Mutations in a minibinder against Gibberellin-regulated protein 4

A loop leucine flanked by cysteines lay at the centre of the site addressed on Gibberellin-regulated protein 4 from Phtheirospermum japonicum. All structures were computed, and every effect on binding was inferred from a predicted interface rather than measured.

Target sequence: MFYVFLLRIGCASECDRRCSDTQYKNNCLLFCNKCCNKCLCVPPGTYKQKECCPCYNNWKTKEGGPKCP

Starting binder, 93 residues: DNEAFKKLLKKLLKNSDKFSKKSIKKQLKKALADKSISKYVDVEEIEKLSKKDLLEALAVARYQKFMANNPNVSVEEAAKKVAEEMIKELAEQ

Folding the sequences together gives this model.
Amino acid sequence: MFYVFLLRIGCASECDRRCSDTQYKNNCLLFCNKCCNKCLCVPPGTYKQKECCPCYNNWKTKEGGPKCP
Amino acid sequence: DNEAFKKLLKKLLKNSDKFSKKSIKKQLKKALADKSISKYVDVEEIEKLSKKDLLEALAVARYQKFMANNPNVSVEEAAKKVAEEMIKELAEQ
Repeated sequence: MFYVFLLRIGCASECDRRCSDTQYKNNCLLFCNKCCNKCLCVPPGTYKQKECCPCYNNWKTKEGGPKCP
Repeated sequence: DNEAFKKLLKKLLKNSDKFSKKSIKKQLKKALADKSISKYVDVEEIEKLSKKDLLEALAVARYQKFMANNPNVSVEEAAKKVAEEMIKELAEQ
């Protein structure tokens, strides 16, 4: 279970997996970890499926776009 | 790092003698059944967890639910509210 055990696995490890398929790895890791530390949740897979983590899904930048990869 | 959540967990652990492992398991199973993610939860894994790990898992689940329902609340306020509700609820059982 992803977000039930997140603190045991840690945000860094979950974000390494989440960001494993992007060319923009450094930015992905930066924002994934920022979001994970607030929300204690990282969506499954490497793309989409953010509905599993509502806090992560709903966090927006000042410009209105998604903050969390 | 979520320092507010770490403080929440410390507070729960200081009060853990007031809670039974059985009541924590009950609340955790209930919290997980409340979401469409129940198919990813291994009930046998829950039975293997220590009291500390069960309490942490429940705290994470309650915090995540609180944040989903209260998007504009600070991490500090969320952690405080979750801690208060959990202590009251678990100590009554």

That leucine, target Leu40, initially contacted binder Phe5, Tyr63 and Gln64, while nearby target Lys38 met binder Tyr63, Met67 and Val75. All mutations were in the binder. Each mutant was built on and compared with the template, the best design up to that point.

(1) D1S, Q64I and A68Y were combined. Asp1 had grazed target Asn37, Gln64 had touched target Tyr3 and hydrogen-bonded to the Leu40 backbone, and Ala68 had rested on target Pro54. The predicted hold on the target was far looser, and no reliable pose emerged. Isoleucine cannot make a side-chain hydrogen bond and tyrosine may have crowded Pro54, but these effects were not separated.

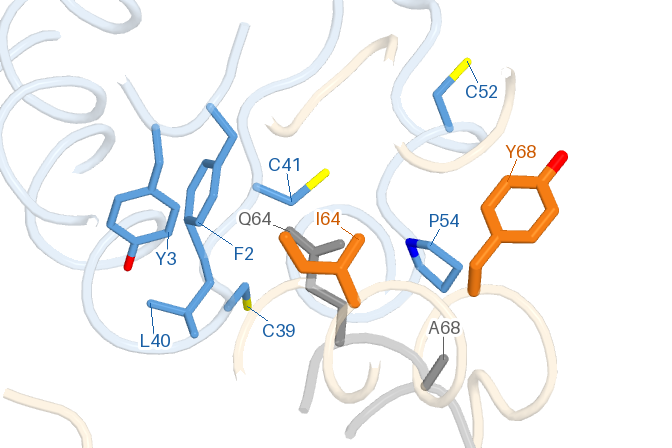
Q64I and A68Y near target Tyr3, Leu40 and Pro54, with old side chains gray, new ones orange and target residues blue. Each close-up shows one of several predicted models, with close polar atoms joined by dashes; only those that persist from model to model count as bonds in the text.

(2) N2S shortened a loop residue that had hydrogen-bonded to the backbone of target Asn37. It was flagged as probably binding more loosely than the template. The complex could not be modelled with confidence; serine may have been too short to preserve the bond.

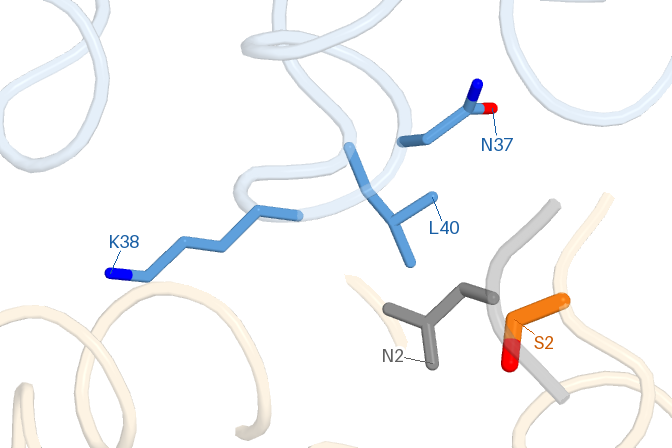
N2S beside target Asn37, Lys38 and Leu40.

(3) P71L replaced a loop proline that had no persistent target contact. The predicted association improved, and this mutant became the template. In a shifted pose, Leu71 lay against target Cys55, Asn58 and Trp59's neighbouring helix surface, and formed a backbone hydrogen bond with target Lys38. The longer nonpolar side chain and more flexible backbone probably helped the loop reach the target.

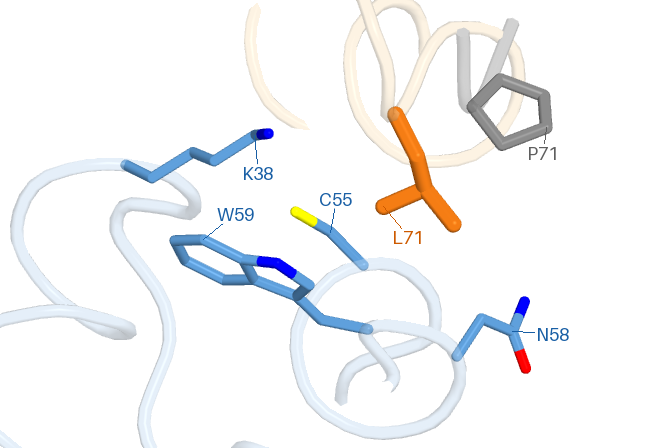
P71L with target Lys38, Cys55, Asn58 and Trp59.

(4) Y63Q removed a helix 4 tyrosine that had covered target Lys38, Cys39 and Leu40 and hydrogen-bonded to the Lys38 backbone. The mutant was predicted to bind far worse. Gln63 retained only Leu40, suggesting that a flexible amide could not replace the ring's broad surface and the reach of its hydroxyl.

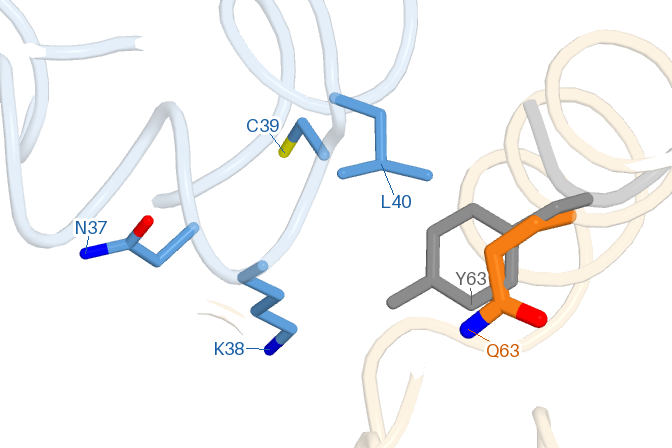
Y63Q against target Lys38, Cys39 and Leu40.

(5) Y40F took the hydroxyl from a loop tyrosine that had brushed target Met1 and Phe2. The computed hold was neither tighter nor looser, and the template was kept. Phe40 added only glancing contacts with target Pro44 and Cys52, so the hydroxyl seemed to contribute little in this pose.

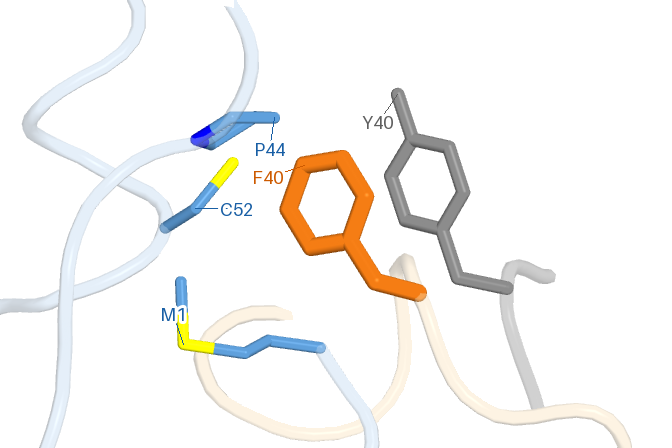
Y40F near target Met1, Pro44 and Cys52, with the old binder laid onto the new pose.

(6) D53Y replaced a helix 4 aspartate that had touched target Phe5 and formed a salt bridge with target Arg8. Binding was flagged as probably looser. Tyr53 lay against Arg8 but could not pair with its charge. New contacts elsewhere, including binder Leu71 with target Trp59, apparently did not compensate.

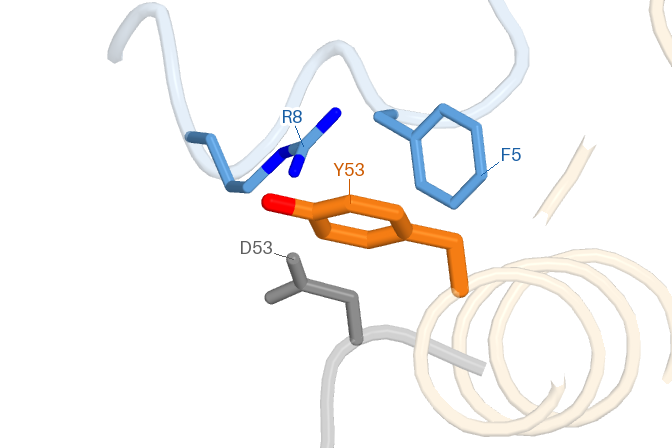
D53Y with target Phe5 and Arg8.

(7) D1S, S38Y and V41I altered loop positions. Asp1 had made a backbone hydrogen bond with target Asn37, Ser38 had no lasting contact, and Val41 had skimmed target Phe2 and Tyr3. The modelled association improved, and all three mutations were carried forward. Ile41 settled against Phe2, while Ser1 only grazed Asn37 and Tyr38 made no stable contact. Binder Ile37 also gained target Cys52 and Pro54, and binder Lys39 paired with target Glu51. Better seating of this loop was a plausible cause, though no single mutation could be credited.

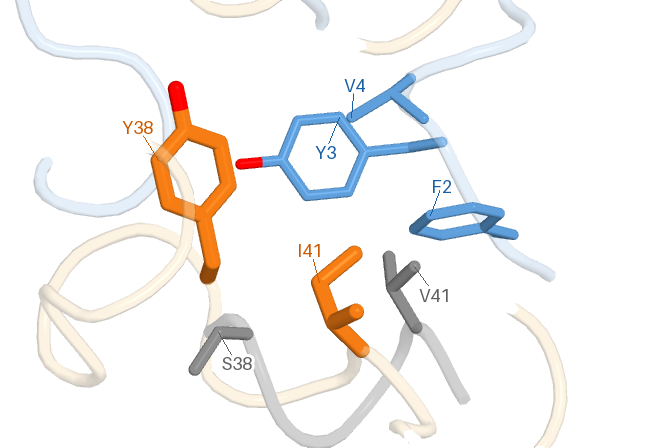
V41I and S38Y near target Phe2, Tyr3 and Val4.

(8) K39E, I41Y and V75E came together. Lys39 had paired with target Glu51 and touched Cys52, Ile41 had met target Phe2, and Val75 in helix 5 had met target Lys38. The mutant was expected to bind worse. The pose moved: Tyr41 kept Phe2, but Glu39 disengaged, Glu75 made only faint contacts, and binder Ile37 and Tyr40 lost interactions. Repulsion between Glu39 and target Glu51 may have contributed.

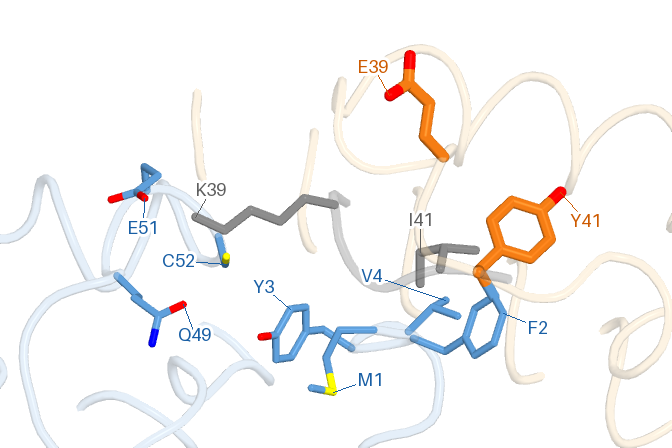
I41Y and K39E with target Phe2, Gln49, Glu51 and Cys52.

(9) V60L, Y63D and A68I all lay in helix 4. Val60 had grazed target Leu40, Tyr63 had engaged the target's Lys38–Leu40 segment, and Ala68 had touched target Pro54 and made a backbone hydrogen bond with Asn58. The predicted hold was much looser, with no dependable pose. Loss of the ring at 63 was a likely factor, as in mutant 4, although added bulk at 60 or 68 could also have interfered.

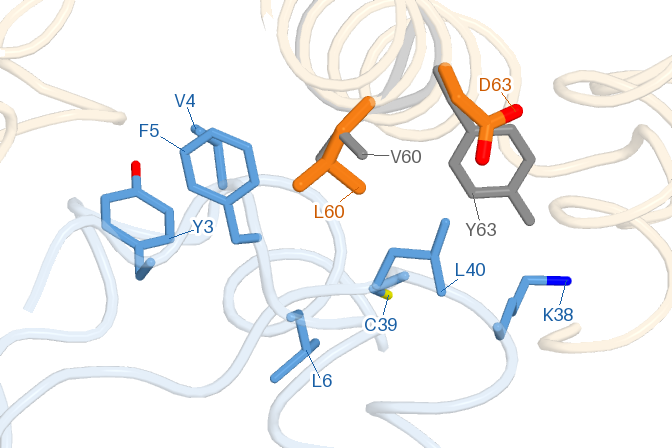
V60L and Y63D near target Leu6, Lys38 and Leu40, with the mutant laid onto the earlier design's pose.

(10) K39W, I41F and L49Y introduced aromatic rings into loops. Lys39 had engaged target Glu51 and Cys52, Ile41 had touched target Phe2, and Leu49 had no regular partner. Binding was flagged as probably far looser. Phe41 met target Phe2 and Val4, and Tyr49 reached target Phe5, but Trp39 found no steady partner. The added packing seemingly could not offset the lost salt bridge and the lost hydrogen bond from binder Tyr40 to target Gln49.

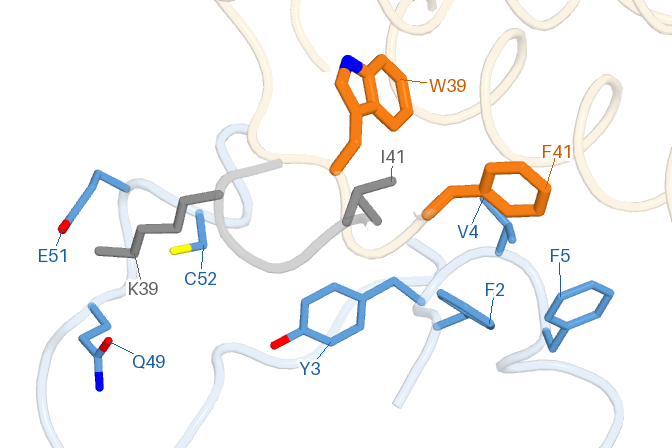
I41F and K39W with target Phe2, Val4, Glu51 and Cys52.

(11) E56R and M67T in helix 4 were joined by V75N. Glu56 had formed a salt bridge with target Arg8, Met67 had spanned target Lys38 and Cys55, and Val75 had touched Lys38. The computed association improved, giving a new template. Arg56 lay along target Leu7, Thr67 kept Cys55, and Asn75 only brushed target Asn37 and Lys38. Binder Leu32 and Val60 gained target Leu6, and binder Ala68 gained Cys55, while Tyr63 lost its hydrogen bond. Nonpolar packing may have outweighed the polar losses, but individual contributions were unresolved.

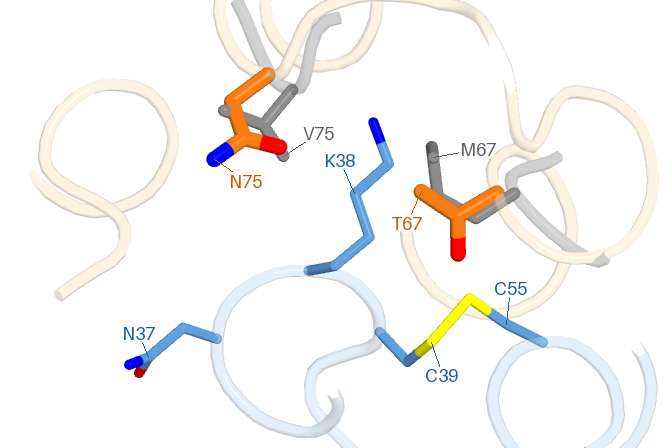
M67T and V75N beside target Asn37, Lys38 and Cys55.

(12) K39Q, L49V and R56Q were combined. Lys39 had held target Glu51 and Cys52, while Leu49 and Arg56 had both touched target Leu7. The mutant was predicted to bind much worse. Gln56 kept Leu7, but Val49 lost it, Gln39 merely grazed Cys52, and binder Leu32 and Ile37 lost their packing. Every mutant lacking Lys39 had fared worse, which suggested a role for its charge, although it was never changed alone.

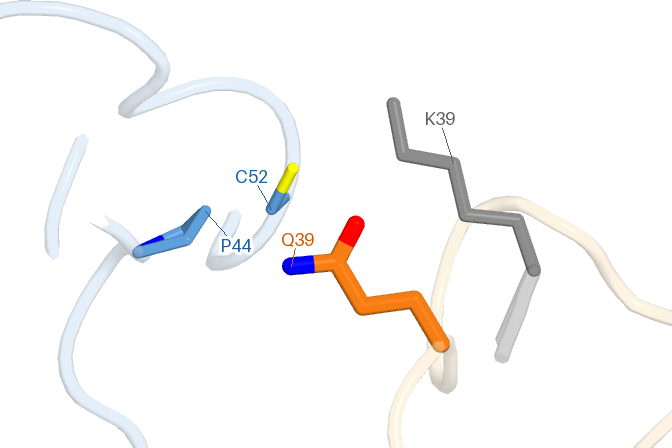
K39Q near target Pro44 and Cys52, with the old binder laid onto the new pose.

(13) I37Y enlarged a loop residue that had sat on target Cys52 and Pro54. The modelled hold was far looser. Tyr37 kept only Pro54, and binder Leu32, Lys39 and Tyr40 lost contacts, including the salt bridge to target Glu51. The ring probably fitted this surface poorly and unseated its neighbours.

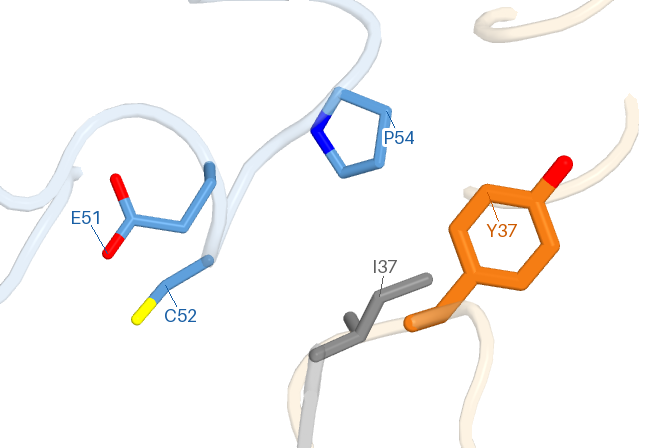
I37Y with target Glu51, Cys52 and Pro54.

(14) F5E, V60I and L71H changed separate parts of the interface. Phe5 in helix 1 had touched target Ile9 and Leu40, Val60 target Leu6, and Leu71 target Cys55, Asn58 and Trp59. Binding was flagged as probably much looser, and no trustworthy pose was obtained. Polar groups at 5 and 71 plausibly suited these largely nonpolar patches poorly, though V60I could not be excluded.

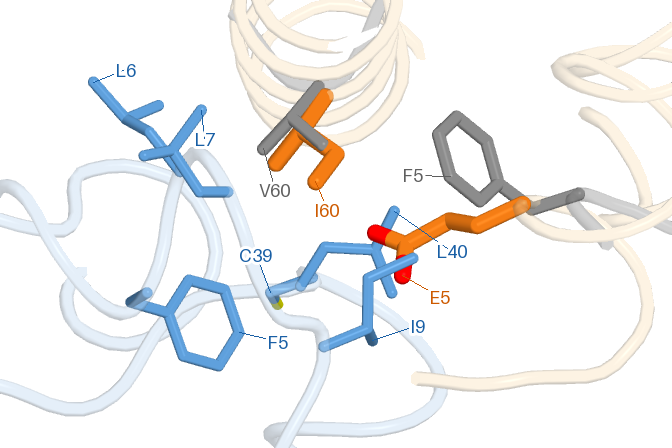
V60I and F5E near target Leu6, Ile9 and Leu40, with the mutant laid onto the earlier design's pose.

(15) S36W replaced a loop serine that had lightly touched target Glu51 and Cys52. The predicted association deteriorated sharply. Trp36 made no lasting contact, binder Lys39 lost both those residues, and binder Leu32 left target Leu6. The bulky indole may have distorted the loop.

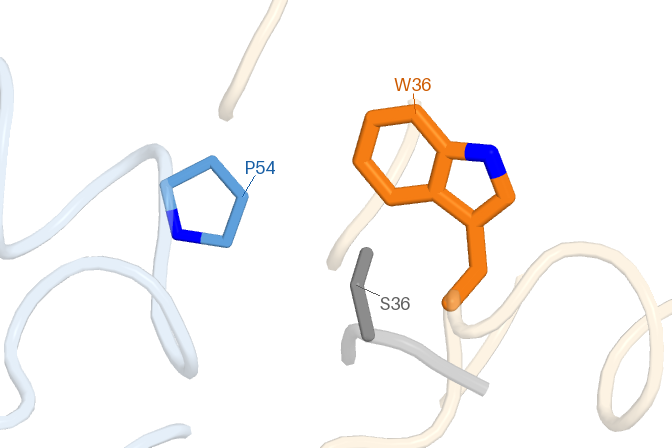
S36W near target Pro54, with the old binder laid onto the new pose.

(16) I37V, Y38F and T67M came together. Ile37 had covered target Cys52 and Pro54, Tyr38 had no steady partner, and Thr67 had touched target Cys55. The mutant was expected to bind worse. In an altered pose, Phe38 met target Tyr3, Cys41, Pro44 and Cys52, and Met67 regained target Lys38. However, Val37 disengaged and binder Lys39 lost its salt bridge, so the ring's gains may have come at its neighbours' expense.

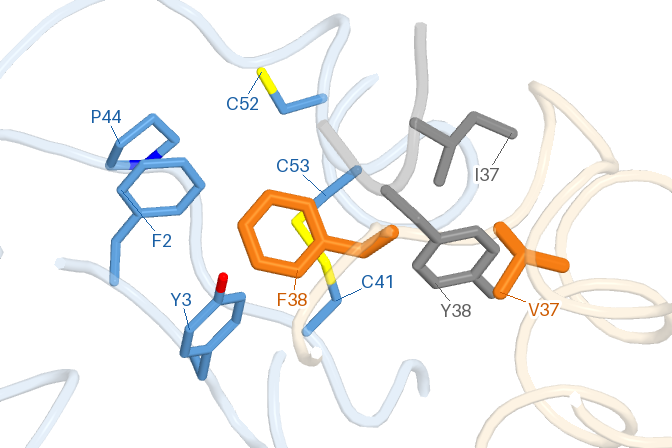
Y38F and I37V with target Tyr3, Cys41, Pro44 and Cys52, the old binder laid onto the new pose.

(17) S1K, F5K and A61R added positive charges. Ser1 had grazed target Asn37, Phe5 had covered target Ile9 and Leu40, and Ala61 had skimmed target Leu6. The computed hold was far looser. The pose shifted, with Lys1 still grazing Asn37, Lys5 keeping only Leu40 and Arg61 disengaged. Binder Tyr38 and Tyr40 gained contacts, but Asn2, Leu32 and Ile37 lost some. As in mutant 14, a charge at 5 was probably a poor substitute for the ring.

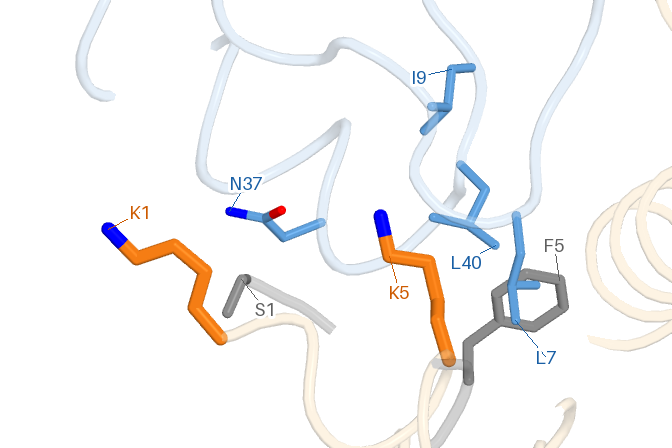
F5K and S1K near target Ile9, Asn37 and Leu40.

Mutant 11 was the best design overall, with a confidently modelled interface and far better predicted binding than the start. It carried D1S, S38Y, V41I, E56R, M67T, P71L and V75N.

Final binder: SNEAFKKLLKKLLKNSDKFSKKSIKKQLKKALADKSIYKYIDVEEIEKLSKKDLLRALAVARYQKFTANNLNVSNEEAAKKVAEEMIKELAEQ

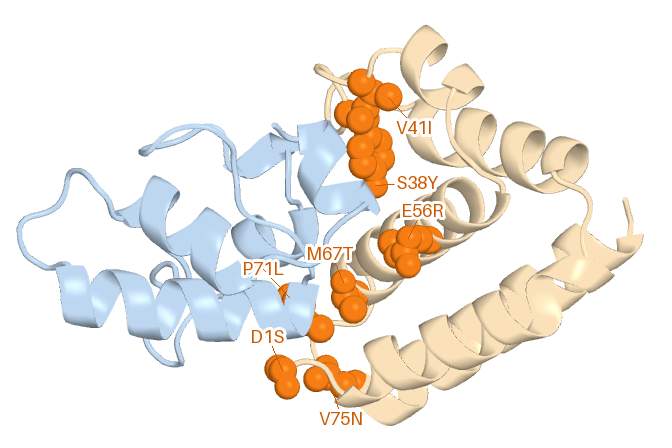
The final complex, with the target pale blue, the binder pale orange and side chains differing from the start as orange spheres.

The predictions favored nonpolar coverage of this target, secured by a few polar links. Single mutations supported binder Tyr63 on target Leu40, Ile37 on target Cys52 and Pro54, Leu71 by target Cys55 and Trp59, and Asn2 bonded to the target Asn37 backbone. They also favored Ser36 over tryptophan and Asp53 over tyrosine, although the final Asp53 touched target Leu7 rather than Arg8.

Combined mutations gave weaker support for a ring at binder position 5 over target Ile9 and Leu40, lysine at 39 opposite target Glu51, glutamine at 64 bonded to the Leu40 backbone, and small residues at 60 and 68. Aliphatic surfaces at binder positions 32, 41, 49, 56 and 60 covered the target's N-terminal helix in the final model. The predictions disfavored charges at binder position 5, loss of the ring at 63 or the positive charge at 39, and large aromatics at 36 or 37.